Biochemist: The target is a MarR family transcriptional regulator from Oscillospiraceae, possibly just one domain of it, and the binder is an 81-residue minibinder.

Target sequence: MNDKTAQRFGEVFRRFFETGYMDDLAELFQGESKVIVYLSTAEGIVYPSDISRDLMISRQRVTSVLSTMEKKGFVSLVRDPEDKRRVQVKLLPKGEKSIEEKQQRLEKYFSVFVDALGEENLKNLLDSSEKAVAALEHTMKGSSQTV

Starting binder: MSRREQLIIAFGIFLALRYIGKIIKRFLAGEEFTEEVLRKLREDLRENELAALWFILRQAKKAGDEDVEEIREKLREFRRR

Co-folded model of the target and the binder:
């Protein structure tokens, strides 16, 4: 890669970091936001163990996050009528609204990006990426590098 | 290519850039990239990918998209990996 190409790559990368999308994206991956998104998609009864399993978050962390969310009015924890040792987790309207604006902004960022590139450039990006990954996989499959 | 597929690709690109940014930040802080650090970075990537799939599912449900069940199957497959 020549110096002009490397400088161009660095400048494009820097401009991505300077947009506001990183903050909005990071908020979706905070513990509370992950749980809200999960609950909003759930079909049926949700227990803390389901959240831990499906989001790959420790049971201890799930309990802590849910306690905080209950105090904020984002969820309710309701004793299970068939097993009093368990609680059901229910998403409340306040919890749902807490992320709606940020999710709408992210969707707008994605749409702007998609519209700017167009379908052909997105396909070319995917095809080129797949070629690169396949070449790496081929190089790595037949050999184990033990260090 | 459907509009949803285009948005999923854009989301994936944005996540990749976020992950690269995390690596750069750790490097500039003087961290050694031991096997343990690399393992934690891979776990973080997997968690972010999983969270993105749940976000995509939410968007499909709110739009009334017929793809909701397809996305749920991808989530189940992801967890089995």

What is the site like?

Structural biologist: It is mostly helical, with hydrophobic target residues such as F29, F110 and L126 alongside charged ones such as K34, D54 and E96. The binder meets it mainly through the first two of its three helices. Every structure and binding verdict here is a computed prediction rather than a measurement.

Biochemist: The first candidate gives the binder I9V, F27A and F55Y. How does it fare?

Structural biologist: It scores above the starting design and becomes the parent sequence. On helix 2, Y55 keeps the phenylalanine's contacts with target L28 and Q103 and adds V37; a ring with a polar tip plausibly suits that mixed surface. On helix 1, V9 meets target L122 as well as L126, while position 27 has no stable contact either way. No single substitution can take the credit.

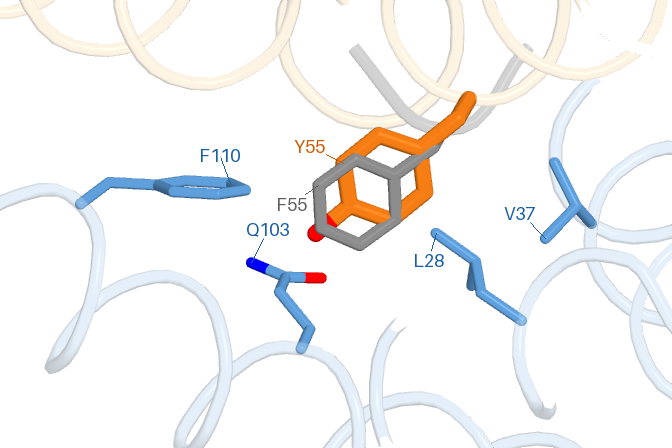
F55Y beside target L28, V37, Q103 and F110, with the old side chain gray, the new one orange and target residues blue. The close-ups each come from a single predicted structure, whose polar contacts are dashed; the text goes by what most predictions agree on, which may be fewer bonds.

Biochemist: What about Q6E, V9A and K61E?

Structural biologist: That candidate scores far below the parent sequence and cannot be placed reliably on the target. In the parent, Q6 and V9 both lean on target L122, and K61 hydrogen-bonds to the backbone of target T41. Added negative charge or reduced packing may be responsible, but the new contacts are unknown.

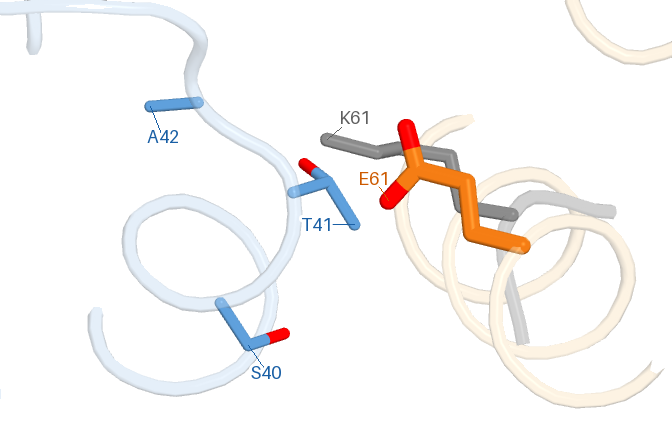
K61E with target S40, T41 and A42.

Biochemist: And I24T, N48T and R79E?

Structural biologist: Together they score below the parent. T24 loses the isoleucine's contact with target F13, although T48 sits more closely against target F29. On helix 3, R79E replaces a salt bridge to target D54 with neighboring negative charges, a likely penalty.

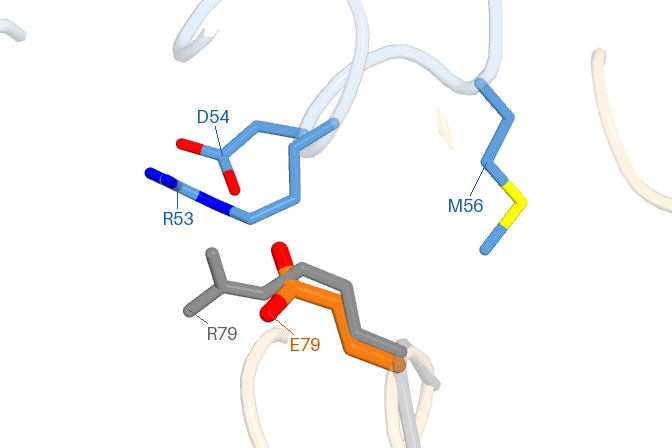
R79E with target R53, D54 and M56.

Biochemist: What happens with R4L, A16N and W54Y?

Structural biologist: This candidate scores far above the parent sequence and replaces it. Where A16 on helix 1 has no lasting contact, N16 hydrogen-bonds to target S129 and rests against V133, suggesting that a short amide fits beside that serine. Y54 retains target Y38, D54 and L55, though not the tryptophan's backbone hydrogen bond, and position 4 stays unengaged. Binder F11 and I13 also gain hydrophobic contacts, so the benefit may be shared.

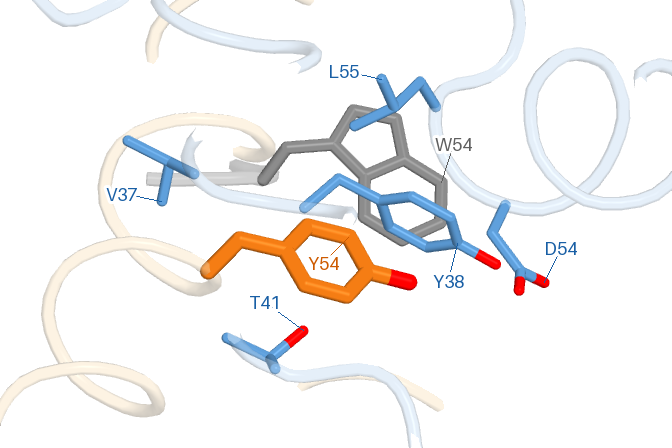
W54Y among target V37, Y38, T41, D54 and L55.

Biochemist: How do I20V, K22N and L50I compare?

Structural biologist: They score below the parent. V20 adds target A132 to V133 and L136, but I50 keeps target M56 while losing L55, and N22 gives up a faint contact with target D23. Binder R18 also leaves target A26. These losses may outweigh the gain.

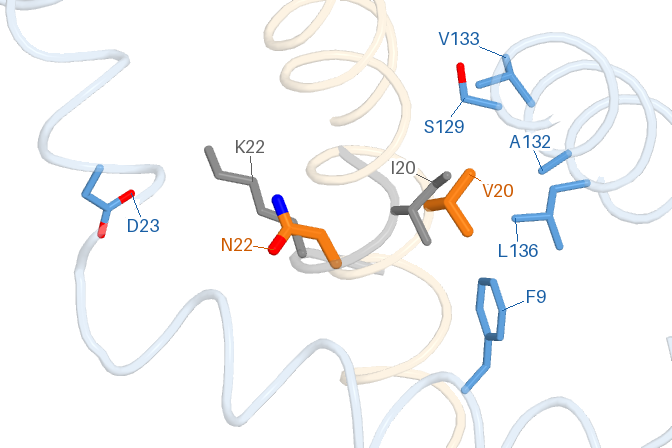
I20V and K22N with target D23, A132, V133 and L136.

Biochemist: What do F33Y, L50K and Q59R do?

Structural biologist: The candidate scores about level with the parent, which stays. Y33, in a loop, loses target M140, and K50 trades packing against target L55 and M56 for a hydrogen bond to the D54 backbone. R59 turns a hydrogen bond with target E107 into salt bridges with E100 and E107. The polar gains may offset the lost packing.

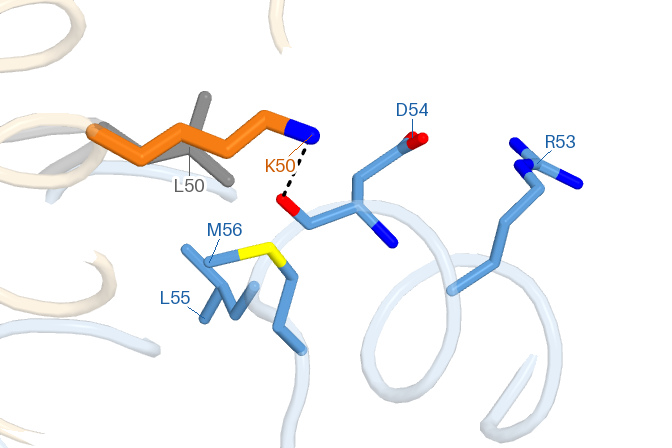
L50K beside target R53, D54, L55 and M56.

Biochemist: Suppose the substitutions are L7Y, L15E and R46D.

Structural biologist: Then the score falls far below the parent's, and the binder shifts position. E15 loses the leucine's contact with target F29, a ring that probably makes a poor partner for a carboxylate. D46 only grazes target M56, where arginine packs, and Y7 lacks even the leucine's light touch on target F110.

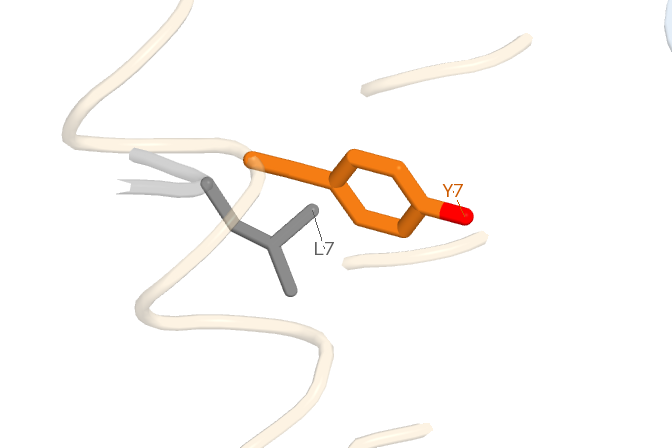
L7Y with the old binder overlaid on the new pose and no target residue near enough to draw.

Biochemist: Where do A10W, A51L and Q59K land?

Structural biologist: Below the parent. W10 reaches beyond target F110 to L106, Y109 and F113, L51 adds target S33 and V37, and K59 forms a salt bridge with target E107. Meanwhile binder I13, R18 and Y54 each lose contact with a partner. The larger side chains may gain their contacts at the expense of the surrounding fit.

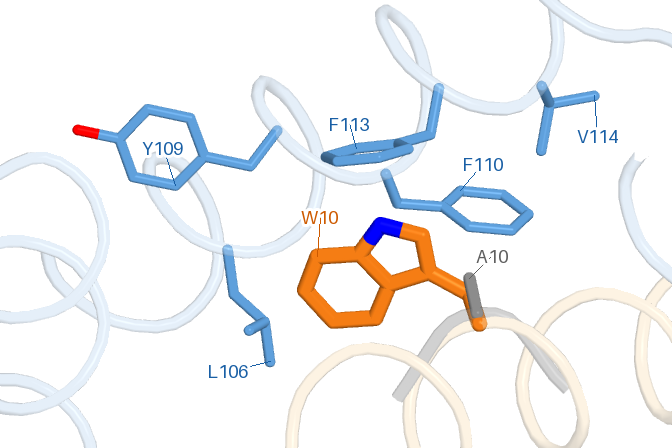
A10W among target L106, Y109, F110, F113 and V114.

Biochemist: How about N16A, E47D and A51F?

Structural biologist: That combination scores far below the parent sequence. A16 cannot make the side-chain hydrogen bond to target S129, and the shorter D47 loses the salt bridge to target K34. F51 gains target V37, but binder V9 and I13 both lose target L122. The missing amide and the added bulk are both plausible causes.

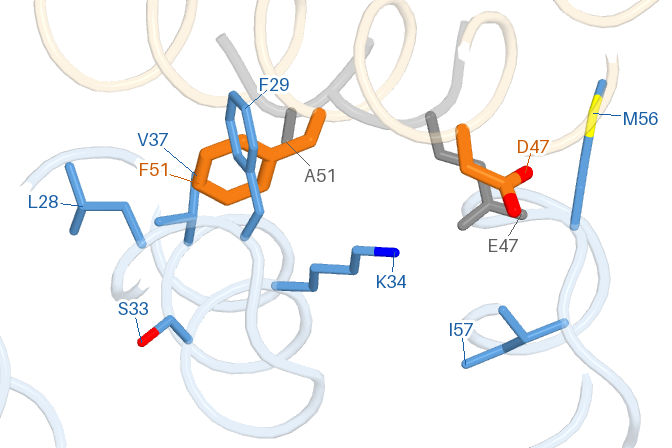
A51F and E47D with target F29, S33, K34, V37 and M56.

Biochemist: And G12A, E47D and A51G?

Structural biologist: These score above the parent, and all three carry forward. The immediate contacts hardly explain it: position 12 still just brushes target L126, D47 again gives up the salt bridge to target K34, and G51 touches target F29 and K34 less than alanine does. Nearby, however, binder N48 gains a hydrogen bond to target Q30. Smaller residues may let this stretch of helix 2 settle differently.

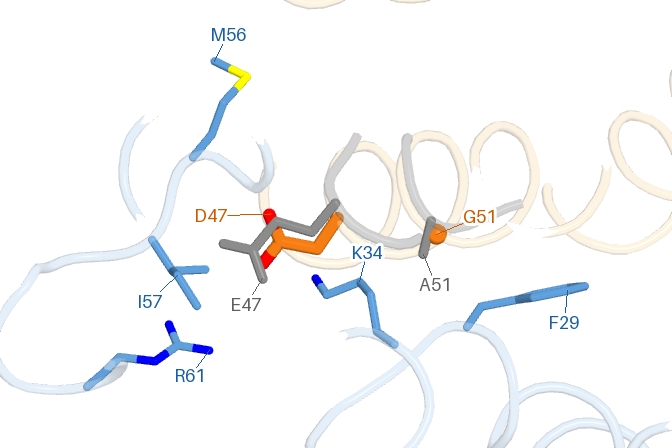
E47D and A51G with target F29, K34, M56, I57 and R61.

Biochemist: What comes of I23Q, N48V and K61Y?

Structural biologist: A score far below the parent's, with no trustworthy model of the complex. The parent has I23 against target L136 and M140, N48 bonded to target Q30, and K61 paired with target E43. Each substitution removes the chemistry suited to that role, whether hydrophobicity, an amide or a positive charge, though which matters most is unclear.

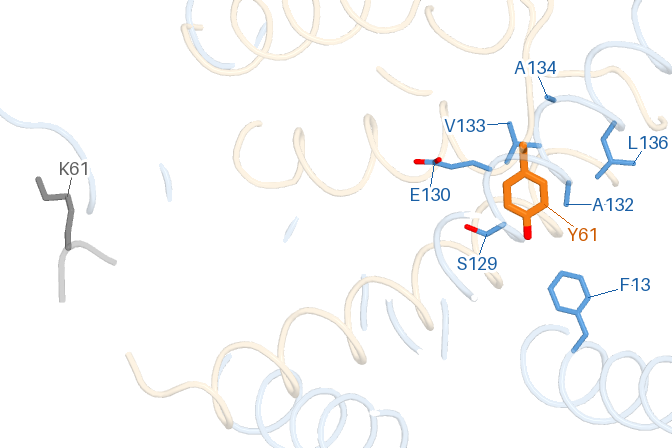
K61Y, with the variant overlaid on the earlier design's pose and target F13, S129, E130, V133 and L136 drawn.

Biochemist: How does a candidate with F33I, L45H and Q59E do?

Structural biologist: It roughly ties, so the parent sequence is kept. I33 preserves the contact with target M140, and position 45 stays off the interface. E59 swaps a hydrogen bond to target E107 for a nearby like charge, which appears tolerable in this combination.

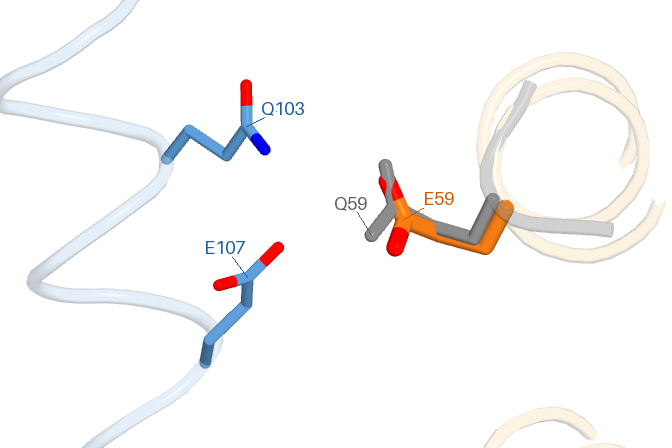
Q59E beside target Q103 and E107.

Biochemist: Consider F11M, L50H and G51L.

Structural biologist: They score far below the parent. On helix 1, M11 keeps target L106 and F110 but loses F29. H50 gives up target M56 and hydrogen-bonds to K34. L51 presses against target F29, S33 and K34, while binder N48 loses its bond to target Q30, consistent with bulk at 51 disturbing its neighbors.

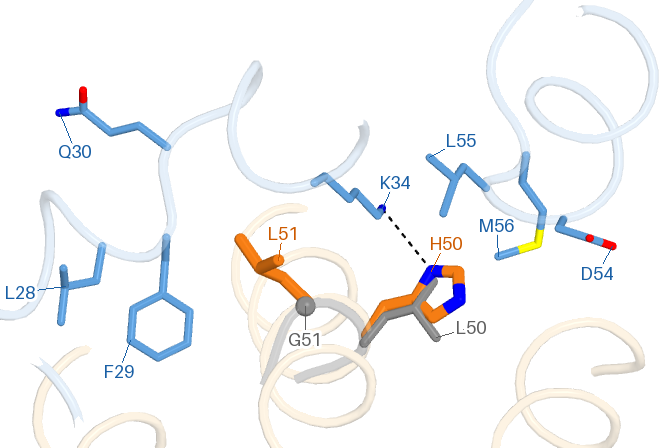
L50H and G51L with target F29, Q30, K34, L55 and M56.

Biochemist: What is the result for F11D, L50V and R79P?

Structural biologist: It is far below the parent's score. D11 retains only target F110 from the phenylalanine's hydrophobic cluster, where a charge is probably costly. V50 only skims target L55 and M56. P79 loses the salt bridge to target D54, and proline may also distort helix 3.

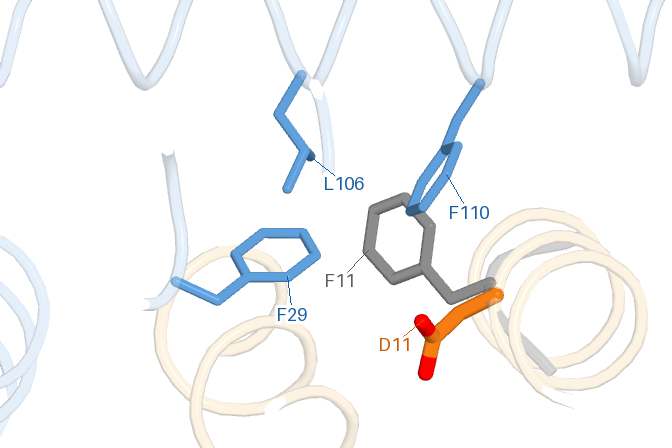
F11D with target F29, L106 and F110.

Biochemist: What about Y19N, Y55N and K62V?

Structural biologist: This candidate also scores far below the parent, and its pose moves. Y55 spans target L28, F29, V37, Q103 and L106 and hydrogen-bonds to E107, whereas N55 reaches only V37. N19 loses the tyrosine's bond to target E137, and V62 a marginal contact with target Q103. Asparagine seems too short to stand in for these rings.

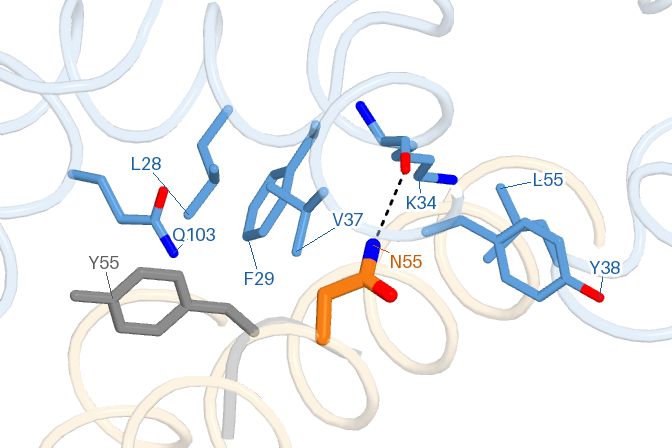
Y55N with target L28, F29, V37 and Q103.

Biochemist: And if the binder carries I20H, L50I and Y55I?

Structural biologist: Its score drops far below the parent's. I55 holds target L28, F29 and V37 but misses Q103, L106 and E107, suggesting that hydrophobicity without the tyrosine's reach is insufficient. H20 leaves target V133 and L136 for F13, which could also contribute. I50 keeps the leucine's partners this time.

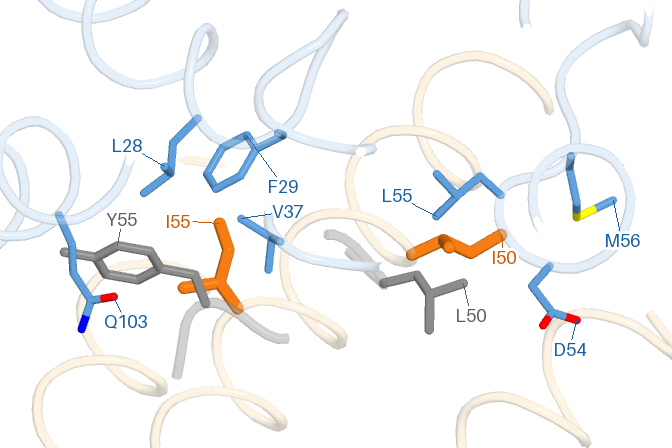
Y55I and L50I with target L28, F29, V37, L55, M56 and Q103.

Biochemist: How do Q6M, E35Y and N48F fare?

Structural biologist: They come in far below the parent sequence. F48 extends to target L25 and A26 but cannot keep the hydrogen bond to Q30. M6 loses target L122, and position 35 remains unengaged. Binder F11 and I13 shed hydrophobic contacts, so the new ring may unsettle helix 1.

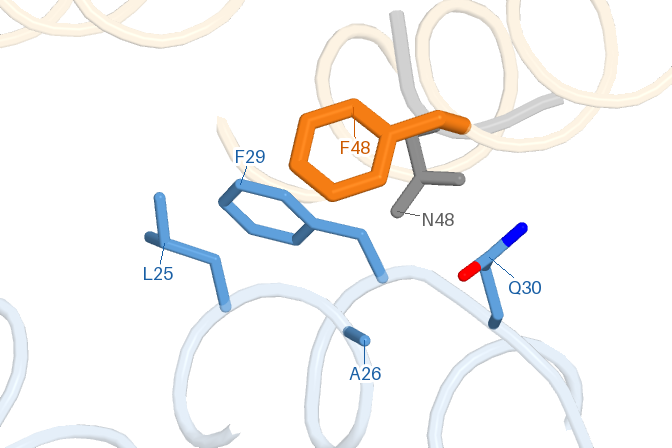
N48F beside target L25, A26, F29 and Q30.

Biochemist: What happens with N16Y, K22L and K62A?

Structural biologist: The candidate scores far below the parent. Y16 loses the asparagine's hold on target S129 and V133; despite its hydroxyl, it presumably has an unsuitable shape for that spot. Position 22 has no stable partner either way, and A62 loses only a glancing contact with target Q103, making position 16 the likeliest cause.

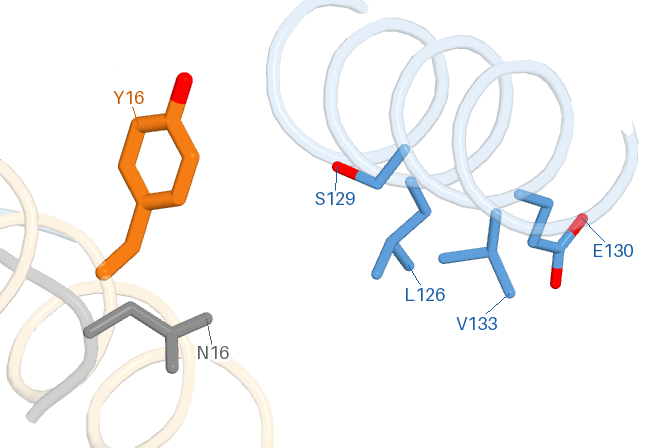
N16Y with target L126, S129, E130 and V133.

Biochemist: And F11S, L17K and I23V?

Structural biologist: They score far below the parent, and the binder's placement is uncertain. Serine removes the ring that meets target F29, L106 and F110, lysine puts a charge where leucine brushes target F17 and M22, and valine shortens the side chain facing target L136 and M140. Lost hydrophobic packing is a reasonable guess.

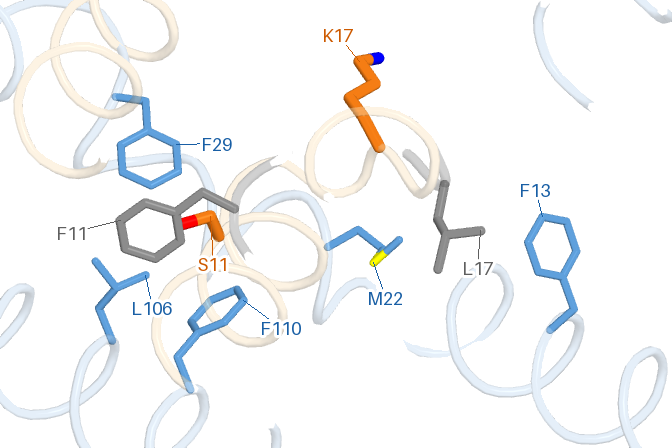
F11S and L17K, with the variant overlaid on the earlier design's pose, alongside target F13, M22, F29, L106 and F110.

Biochemist: Which design is best overall?

Structural biologist: The one carrying R4L, I9V, G12A, A16N, F27A, E47D, A51G, W54Y and F55Y. It scores far above the start, and its interface is predicted with confidence.

Final binder: MSRLEQLIVAFAIFLNLRYIGKIIKRALAGEEFTEEVLRKLREDLRDNELGALYYILRQAKKAGDEDVEEIREKLREFRRR

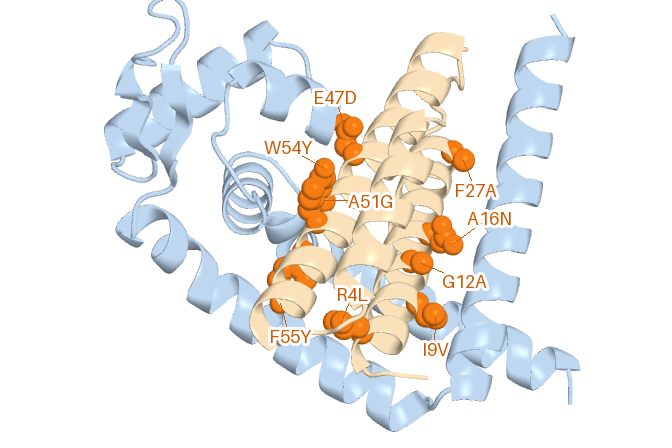
The whole final complex, with the target pale blue, the binder pale orange and side chains that differ from the start as orange spheres.

Biochemist: So what does this target want from a binder?

Structural biologist: Because the substitutions come in groups, preferences at single positions are inferences. On helix 1, the predictions favor an aromatic F11 against target F29, L106 and F110, supported by hydrophobic binder residues I13, F14, I20 and I23. They also favor a compact hydrogen-bonding side chain at 16, with asparagine facing target S129.

On helix 2, they favor N48 bonding to target Q30, a very small residue at 51, and tyrosines at 54 and 55, the latter reaching from target L28 and F29 to E107. Positive side chains complete the modeled interface, with binder R58, K61 and R79 pairing with target E96, E43 and D54, respectively. Binder positions 33 and 59 appear more forgiving.

The predictions argue against acidic residues at binder positions 11, 15, 61 and 79, bulk at 51, replacing either interface asparagine, and removing the ring at 11 or 55. They favor side chains that fit while preserving their neighbors' contacts over larger ones that simply touch more of the target.